# Design review: a nanobody against a Maricaulaceae DUF3253 protein

A valine on a loop of the target stood out at this site, a small hydrophobic side chain that the starting binder surrounded with acidic residues. The target was a DUF3253 domain-containing protein from Maricaulaceae, and the binder was a 118-residue nanobody. All structures and shifts in binding were computed, and none was checked by experiment.

Target sequence: MSEDVIETAILSLVEQRGPDKSICPSEAAREVFPEDFQSRMRHVRNAAIHLARQGKIVILRKGKPVDPENFKGVYRLAKAPEASAPEGDG

Starting binder sequence: DVQLVESGGGLVQPGGSLRLSCVASGFTFAAHEMGWVRQAPGKGLEWVSEIDVMGDTDYADSVKGRFAISRDNAKNTLYLQMNRLKPEDTAVYYCARGEIAGGNVDYAGQGTQVTVSS

Numbering ran sequentially along each chain, without an antibody scheme. In the starting model, binder Glu50, Asp52 and Asp58 gathered around that valine, Val74. Binder Glu33 and Glu99 formed salt bridges with target Arg76, while binder Ala31, Val53 and Met54 met a helical surface that included target Phe37 and Met41. Each mutant was compared with the parent sequence, meaning the best design at that point.

## 1. Isoleucine 51 to aspartate

The takeaway for isoleucine 51 to aspartate was that predicted binding deteriorated. Binder Ile51 had only grazed target Val74, and the mutant could not be placed reliably on the target. This position usually faces a nanobody's core, so a charge there may have disturbed the fold. The change was dropped.

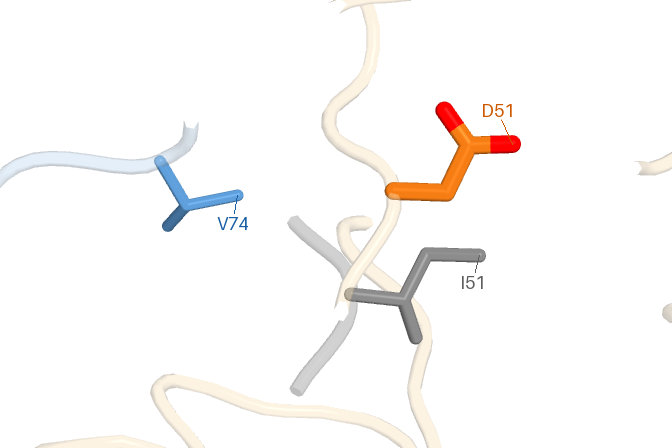
Isoleucine 51 to aspartate near target Val74, with the old side chain in gray, the new one in orange and target residues in blue. Throughout, dashed lines are the polar contacts of just the one model drawn; the text goes by what most predictions agree on, which may be fewer bonds.

## 2. Alanine 101 to proline

Against the parent sequence, alanine 101 to proline was predicted to bind more weakly. Binder Ala101 had rested against target Lys62, and the mutant gave no dependable model of the complex. Proline restricts the backbone, which may not have suited the loop as it then stood. Alanine stayed.

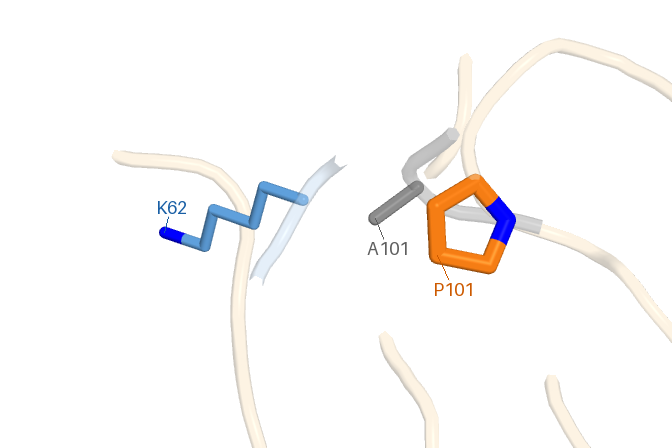
Alanine 101 to proline beside target Lys62.

## 3. Glutamate 33 to isoleucine, glycine 102 to arginine, valine 105 to isoleucine

Together, glutamate 33 to isoleucine, glycine 102 to arginine and valine 105 to isoleucine were computed to be favorable for binding. Binder position 33 gave up its salt bridge with target Arg76 and instead packed against Cys24, Val74 and Arg76. Binder Arg102 reached target Leu60 and Gly63, where glycine had only brushed Gly63. Position 105 made no lasting contact before or after, and the backbone of binder Gly98 gained a hydrogen bond to target Arg76.

Covering a nonpolar patch may have been worth more than the lost charge pair, although this mutant could not separate the contributions. It became the parent sequence, carrying all three changes forward.

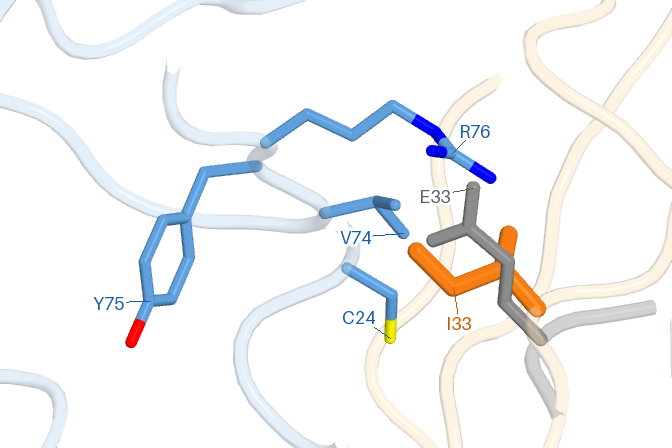
Glutamate 33 to isoleucine among target Cys24, Val74, Tyr75 and Arg76.

## 4. Methionine 54 to glutamate

Changing methionine 54 to glutamate sharply lowered the binder's predicted affinity. Binder Met54 had lain against target Gln38 and Met41, and the mutant's placement was uncertain. A carboxylate was probably a poor substitute for a flexible, nonpolar side chain next to the target's methionine. Met54 was retained.

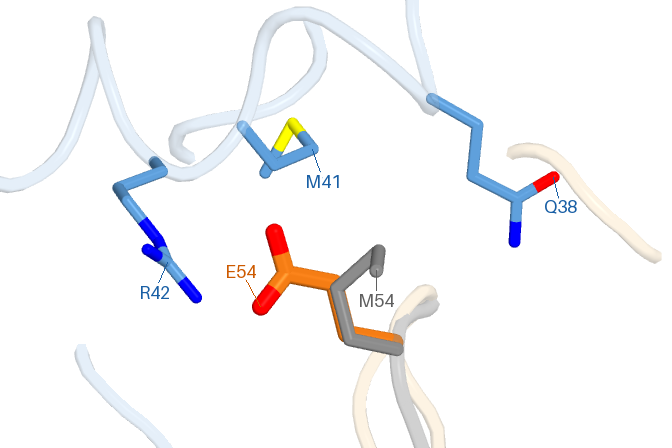
Methionine 54 to glutamate, overlaid on the parent's pose, with target Gln38, Met41 and Arg42.

## 5. Alanine 30 to glycine, threonine 57 to proline, arginine 102 to histidine

In modelled binding, combining alanine 30 to glycine, threonine 57 to proline and arginine 102 to histidine was a long step backward. Binder Ala30 had skimmed target Phe37, Thr57 had skimmed Gly73 and Val74, and Arg102 had packed against Leu60 and Gly63. No trustworthy complex emerged. Altered backbone flexibility or histidine's shorter reach could have been responsible, and none of the changes was kept.

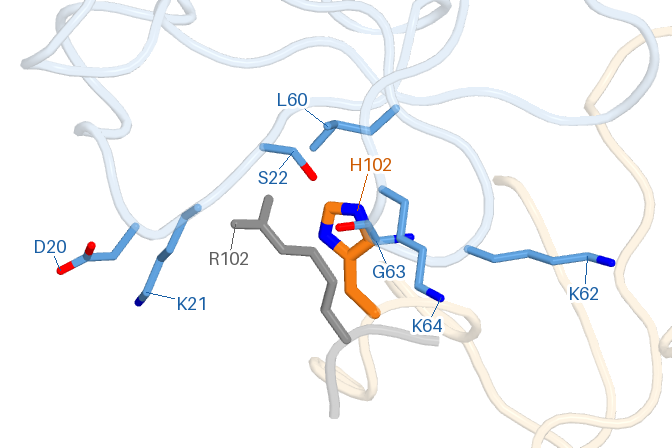
Arginine 102 to histidine, with target residues including Leu60, Lys62 and Gly63.

## 6. Glycine 98 to lysine

For glycine 98 to lysine, the direction of predicted binding was steeply downward. Binder Gly98 had hydrogen-bonded to target Arg76 through its backbone, and the mutant had no well-defined binding position. Lysine plausibly crowded this close approach while bringing a positive charge near the arginine. Glycine stayed.

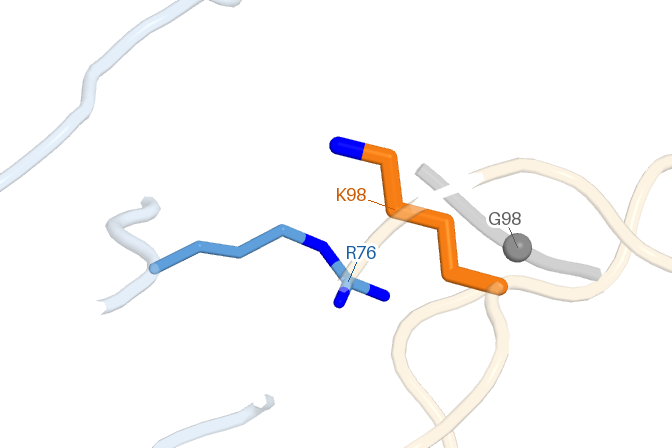
Glycine 98 to lysine, overlaid on the parent's pose, with target Arg76.

## 7. Glutamate 50 to glycine

The verdict on glutamate 50 to glycine was that computed binding deteriorated greatly. Binder Glu50 had leaned against target Val74, and the mutant's contacts could not be established. Removing the side chain probably left a gap beside the valine and may have loosened the binder's strand. The change was discarded.

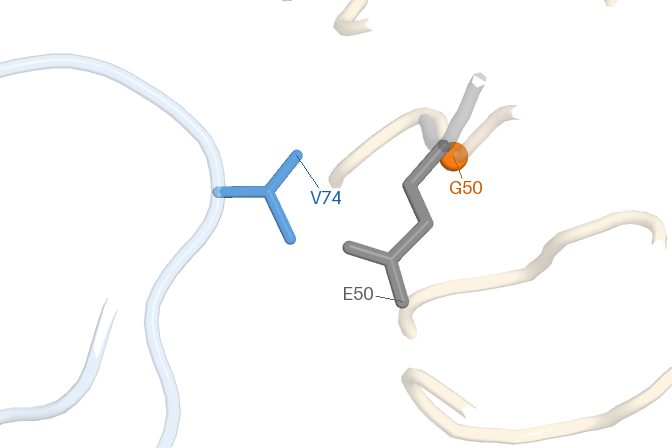
Glutamate 50 to glycine beside target Val74.

## 8. Alanine 31 to aspartate, isoleucine 33 to glutamate, arginine 102 to asparagine

Relative to the parent sequence, the mutant with alanine 31 to aspartate, isoleucine 33 to glutamate and arginine 102 to asparagine was predicted to be weaker. Binder Ala31 had made a backbone hydrogen bond to target Ser26 and nestled against Arg30 and Phe37. Binder Ile33 had covered the patch around target Cys24, and Arg102 had met target Leu60 and Gly63.

The mutant could not be positioned with confidence. Acidic groups may have suited the packing sites poorly, but no single change could be blamed. The parent sequence stood.

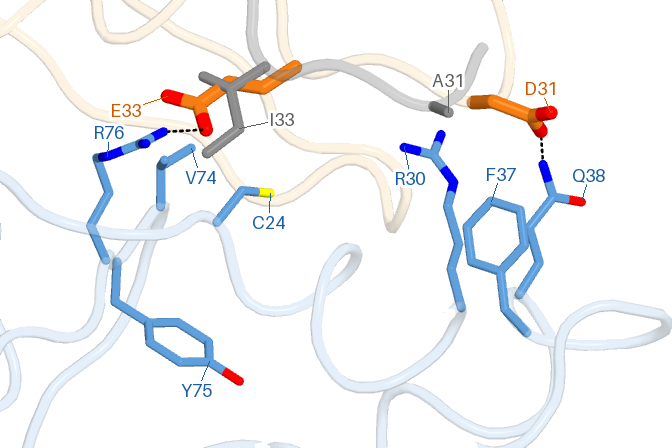
Alanine 31 to aspartate and isoleucine 33 to glutamate, with target residues including Cys24, Arg30, Phe37, Val74 and Arg76.

## 9. Threonine 57 to valine

Threonine 57 to valine was about neutral for predicted binding. Binder Thr57 had lightly touched target Gly73 and Val74, and valine kept only the glancing contact with Val74. Elsewhere, binder Glu99 lost its hydrogen bond to the backbone of target Ser22. Since the two side chains have similar shapes, the hydroxyl appeared to matter little. Threonine was kept.

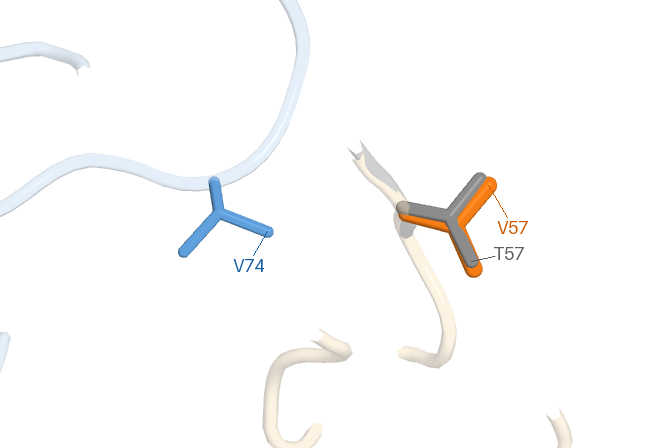
Threonine 57 to valine near target Val74.

## 10. Alanine 101 to proline

Introduced into the current parent sequence, alanine 101 to proline raised the predicted affinity. Proline sat against target Lys62 as alanine had, while binder Glu50 gained a salt bridge with target Arg76.

The same change had been unfavorable in mutant 2, before Ile33, Arg102 and Ile105 were present. In their company, proline may have held the loop in a shape that helped target Arg76 meet the glutamate. This mutant became the parent sequence.

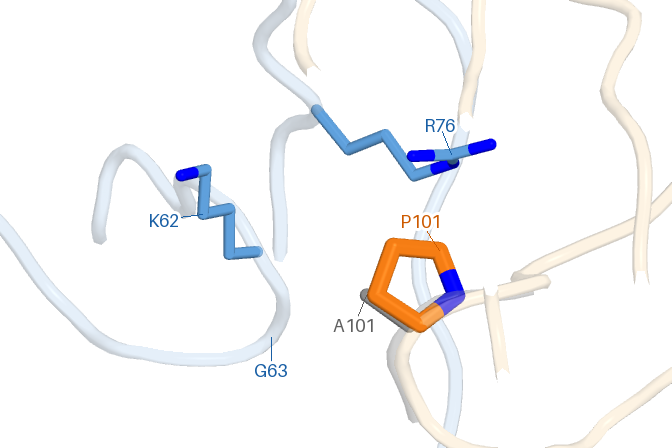
Alanine 101 to proline with target Lys62, Gly63 and Arg76.

## 11. Arginine 102 to glycine

In terms of expected binding, arginine 102 to glycine was a large step back from the parent sequence. Binder Arg102 had lain over target Gly63, whereas glycine made no persistent contact. This reversal isolated one change from mutant 3 and showed that the arginine mattered in the current background, perhaps through its reach or because glycine slackened the loop. Arg102 stayed.

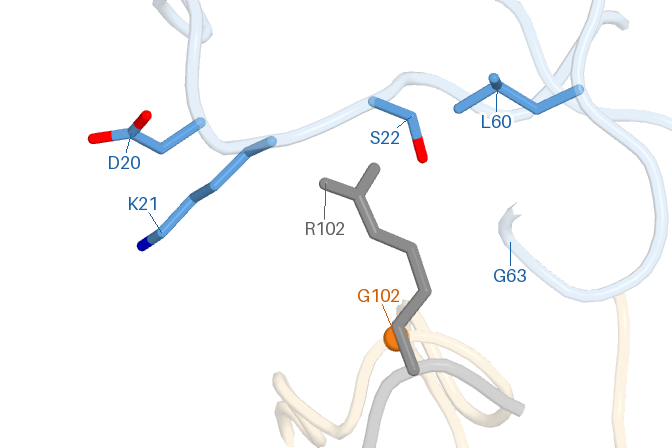
Arginine 102 to glycine with target Asp20, Lys21, Ser22, Leu60 and Gly63.

## 12. Alanine 30 to serine, threonine 57 to serine, aspartate 58 to glycine

With alanine 30 to serine, threonine 57 to serine and aspartate 58 to glycine, modelled binding moved sharply downward. Binder Ala30 and Thr57 had made only marginal contacts. Binder Asp58, however, had formed a salt bridge with target Arg61, packed against Lys62 and Val74, and hydrogen-bonded to the Val74 backbone.

No reliable complex was obtained. Losing the aspartate seemed the likeliest cause, though that change was not tested alone. All three were dropped.

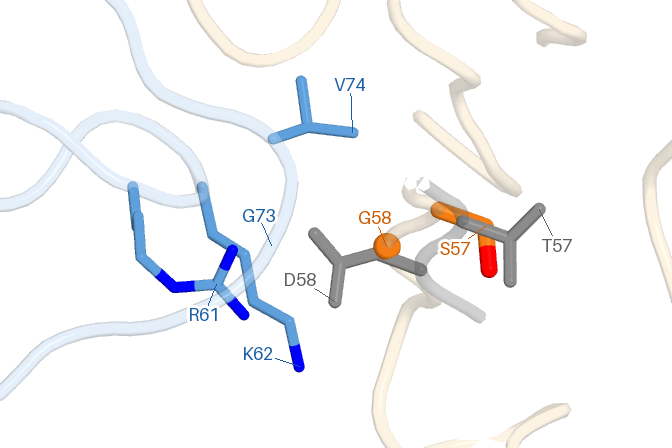
Aspartate 58 to glycine and threonine 57 to serine with target Arg61, Lys62, Gly73 and Val74.

## 13. Glutamate 99 to glutamine

The finding for glutamate 99 to glutamine was that predicted binding deteriorated severely. Glutamine preserved the hydrogen bonds to target Ser22 and its backbone but lost the packing against Lys21 and Ser22. Because the side chains are nearly the same size, the negative charge probably mattered near target Lys21 and Arg76. Glu99 was retained.

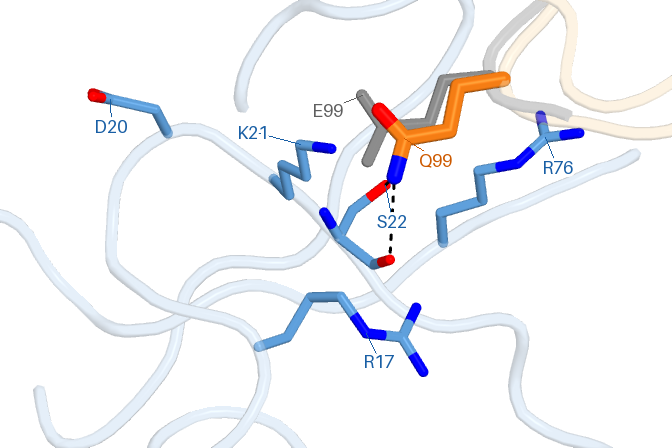
Glutamate 99 to glutamine with target Arg17, Asp20, Lys21, Ser22 and Arg76.

## 14. Glutamate 50 to phenylalanine

Compared with the parent sequence, glutamate 50 to phenylalanine gave far weaker computed binding. Binder Glu50 had both contacted target Val74 and paired with Arg76, and the mutant found no convincing placement. An aromatic ring could not replace the salt bridge and may have been too bulky. Together with the glycine result, this suggested a need for both moderate size and charge, and glutamate stayed.

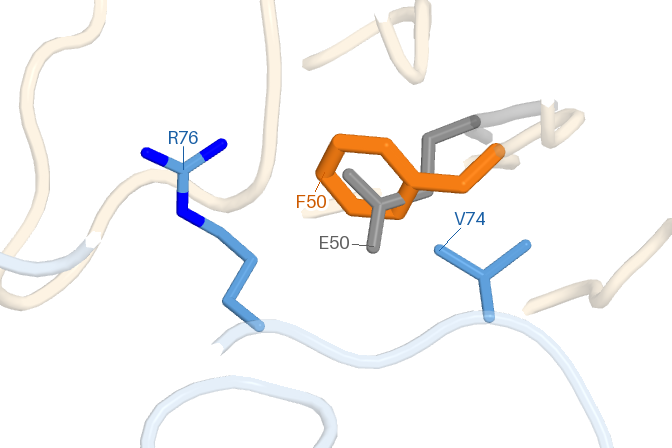
Glutamate 50 to phenylalanine beside target Val74 and Arg76.

## 15. Alanine 31 to aspartate, aspartate 52 to phenylalanine, proline 101 to glutamine

Alanine 31 to aspartate, aspartate 52 to phenylalanine and proline 101 to glutamine were jointly very unfavorable for predicted binding. Binder Ala31 had engaged target Ser26, Arg30 and Phe37, while binder Asp52 and Pro101 had met target Val74 and Lys62, respectively. The mutant's arrangement was too uncertain to interpret. New charge, added bulk or a looser loop could each have contributed, and the parent sequence stood.

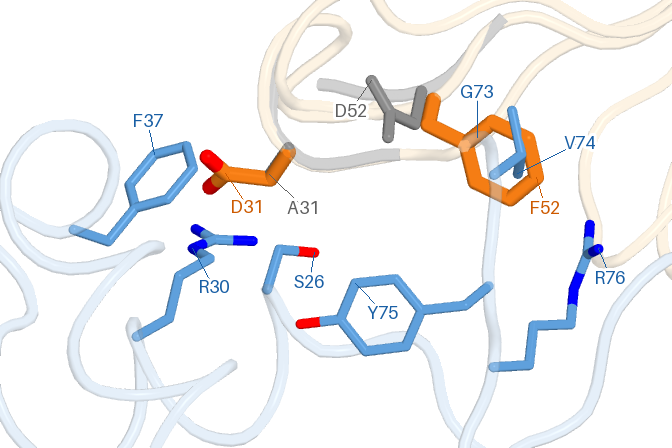
Alanine 31 to aspartate and aspartate 52 to phenylalanine, overlaid on the parent's pose, with target residues including Ser26, Arg30, Phe37 and Val74.

## 16. Isoleucine 100 to leucine

Changing isoleucine 100 to leucine raised the binder's modelled affinity. Both residues only grazed target Arg76, so the contacts did not explain the gain. Moving the side-chain branch away from the backbone may have eased the loop's conformation beside binder Pro101. Leu100 was carried forward in the new parent sequence.

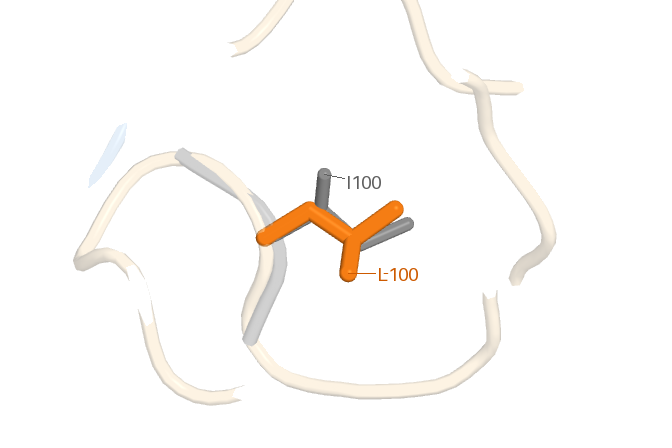
Isoleucine 100 to leucine, with no target residue near enough to be drawn.

## 17. Isoleucine 33 to tryptophan, glutamate 50 to tyrosine, aspartate 58 to isoleucine

For predicted binding, the combination of isoleucine 33 to tryptophan, glutamate 50 to tyrosine and aspartate 58 to isoleucine was a major setback. All three original binder residues had contacted target Val74, and the acids had paired with target Arg76 and Arg61. The mutant yielded no credible binding geometry. Large rings probably crowded the valine while the arginines lost these partners, and the changes were discarded.

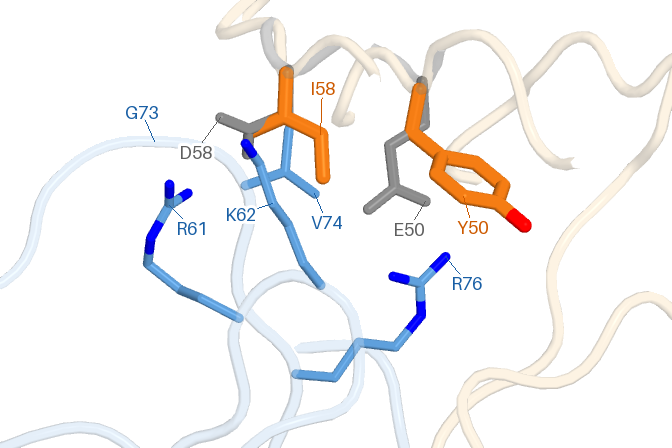
Aspartate 58 to isoleucine and glutamate 50 to tyrosine, overlaid on the parent's pose, with target Arg61, Lys62, Gly73, Val74 and Arg76.

## 18. Alanine 31 to aspartate

On its own, alanine 31 to aspartate sent computed binding steeply downward. Aspartate kept the backbone hydrogen bond to target Ser26 and the packing against Arg30 and Phe37, and even added a salt bridge with Arg30. The contacts therefore did not account for the loss. Stripping water from a carboxylate beside target Phe37 may have cost more than the salt bridge returned. Alanine stayed.

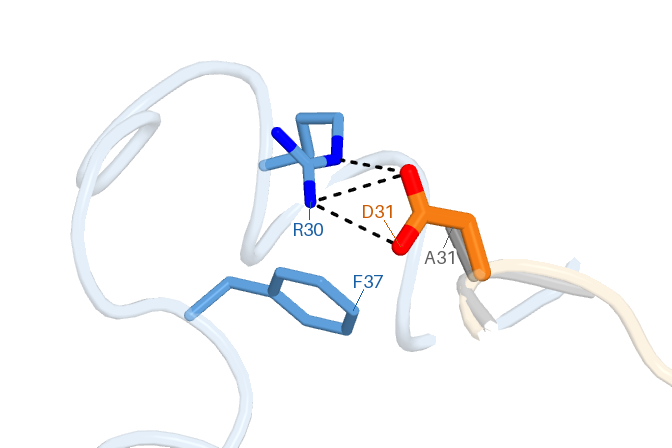
Alanine 31 to aspartate beside target Arg30 and Phe37.

## 19. Proline 101 to alanine

The takeaway for proline 101 to alanine was that predicted binding deteriorated greatly. Alanine still rested against target Lys62, but the salt bridge between binder Glu50 and target Arg76 disappeared. This mirrored mutant 10 and supported the inference that proline acted indirectly, through the shape of the loop. Pro101 was retained.

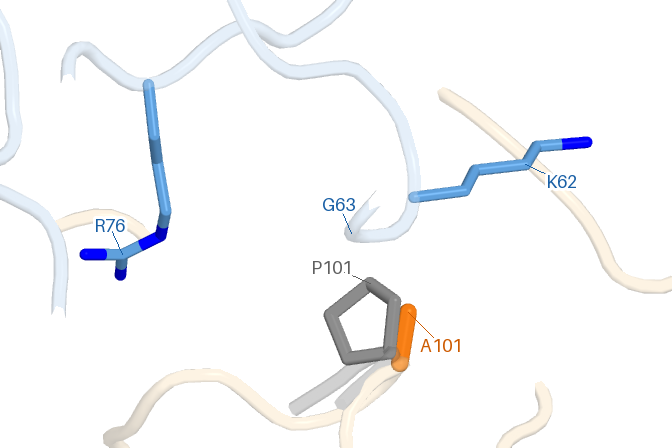
Proline 101 to alanine with target Lys62, Gly63 and Arg76.

## The resulting design

Mutant 16 was the best design overall, with a confidently modelled interface and far better predicted binding than the start. It carried glutamate 33 to isoleucine, isoleucine 100 to leucine, alanine 101 to proline, glycine 102 to arginine and valine 105 to isoleucine.

Final binder sequence: DVQLVESGGGLVQPGGSLRLSCVASGFTFAAHIMGWVRQAPGKGLEWVSEIDVMGDTDYADSVKGRFAISRDNAKNTLYLQMNRLKPEDTAVYYCARGELPRGNIDYAGQGTQVTVSS

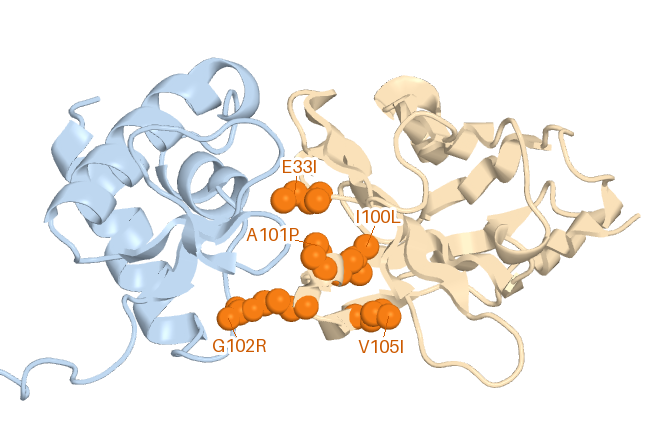
The whole final complex, with the target in pale blue, the binder in pale orange and the side chains that differ from the start as orange spheres.

## What this target wanted from a binder

The predictions favored moderately sized side chains around target Val74, with acidic partners for the nearby arginines. Binder Ile33 covered target Cys24 and Val74, Glu50 paired with target Arg76, and Asp58 paired with target Arg61, although positions 33 and 58 were only ever changed alongside others. Against the target's helical surface, the models preferred a small, uncharged residue at binder position 31 and a nonpolar one at 54. Binder Trp47 and Val53 also supplied packing but were never varied.

In the binder's long loop, the predictions favored glycine at 98, a negative charge at 99, leucine at 100, proline at 101 and arginine at 102. Proline helped only after the changes of mutant 3 were in place, so its value depended on the surrounding sequence.

The predictions argued against acids at binder positions 31, 51 and 54, lysine at 98, glycine or an aromatic ring at 50, and combinations that removed Asp58. Even on this arginine-rich surface, they favored negative charge only at particular positions, and uncharged side chains against target Phe37 and Met41.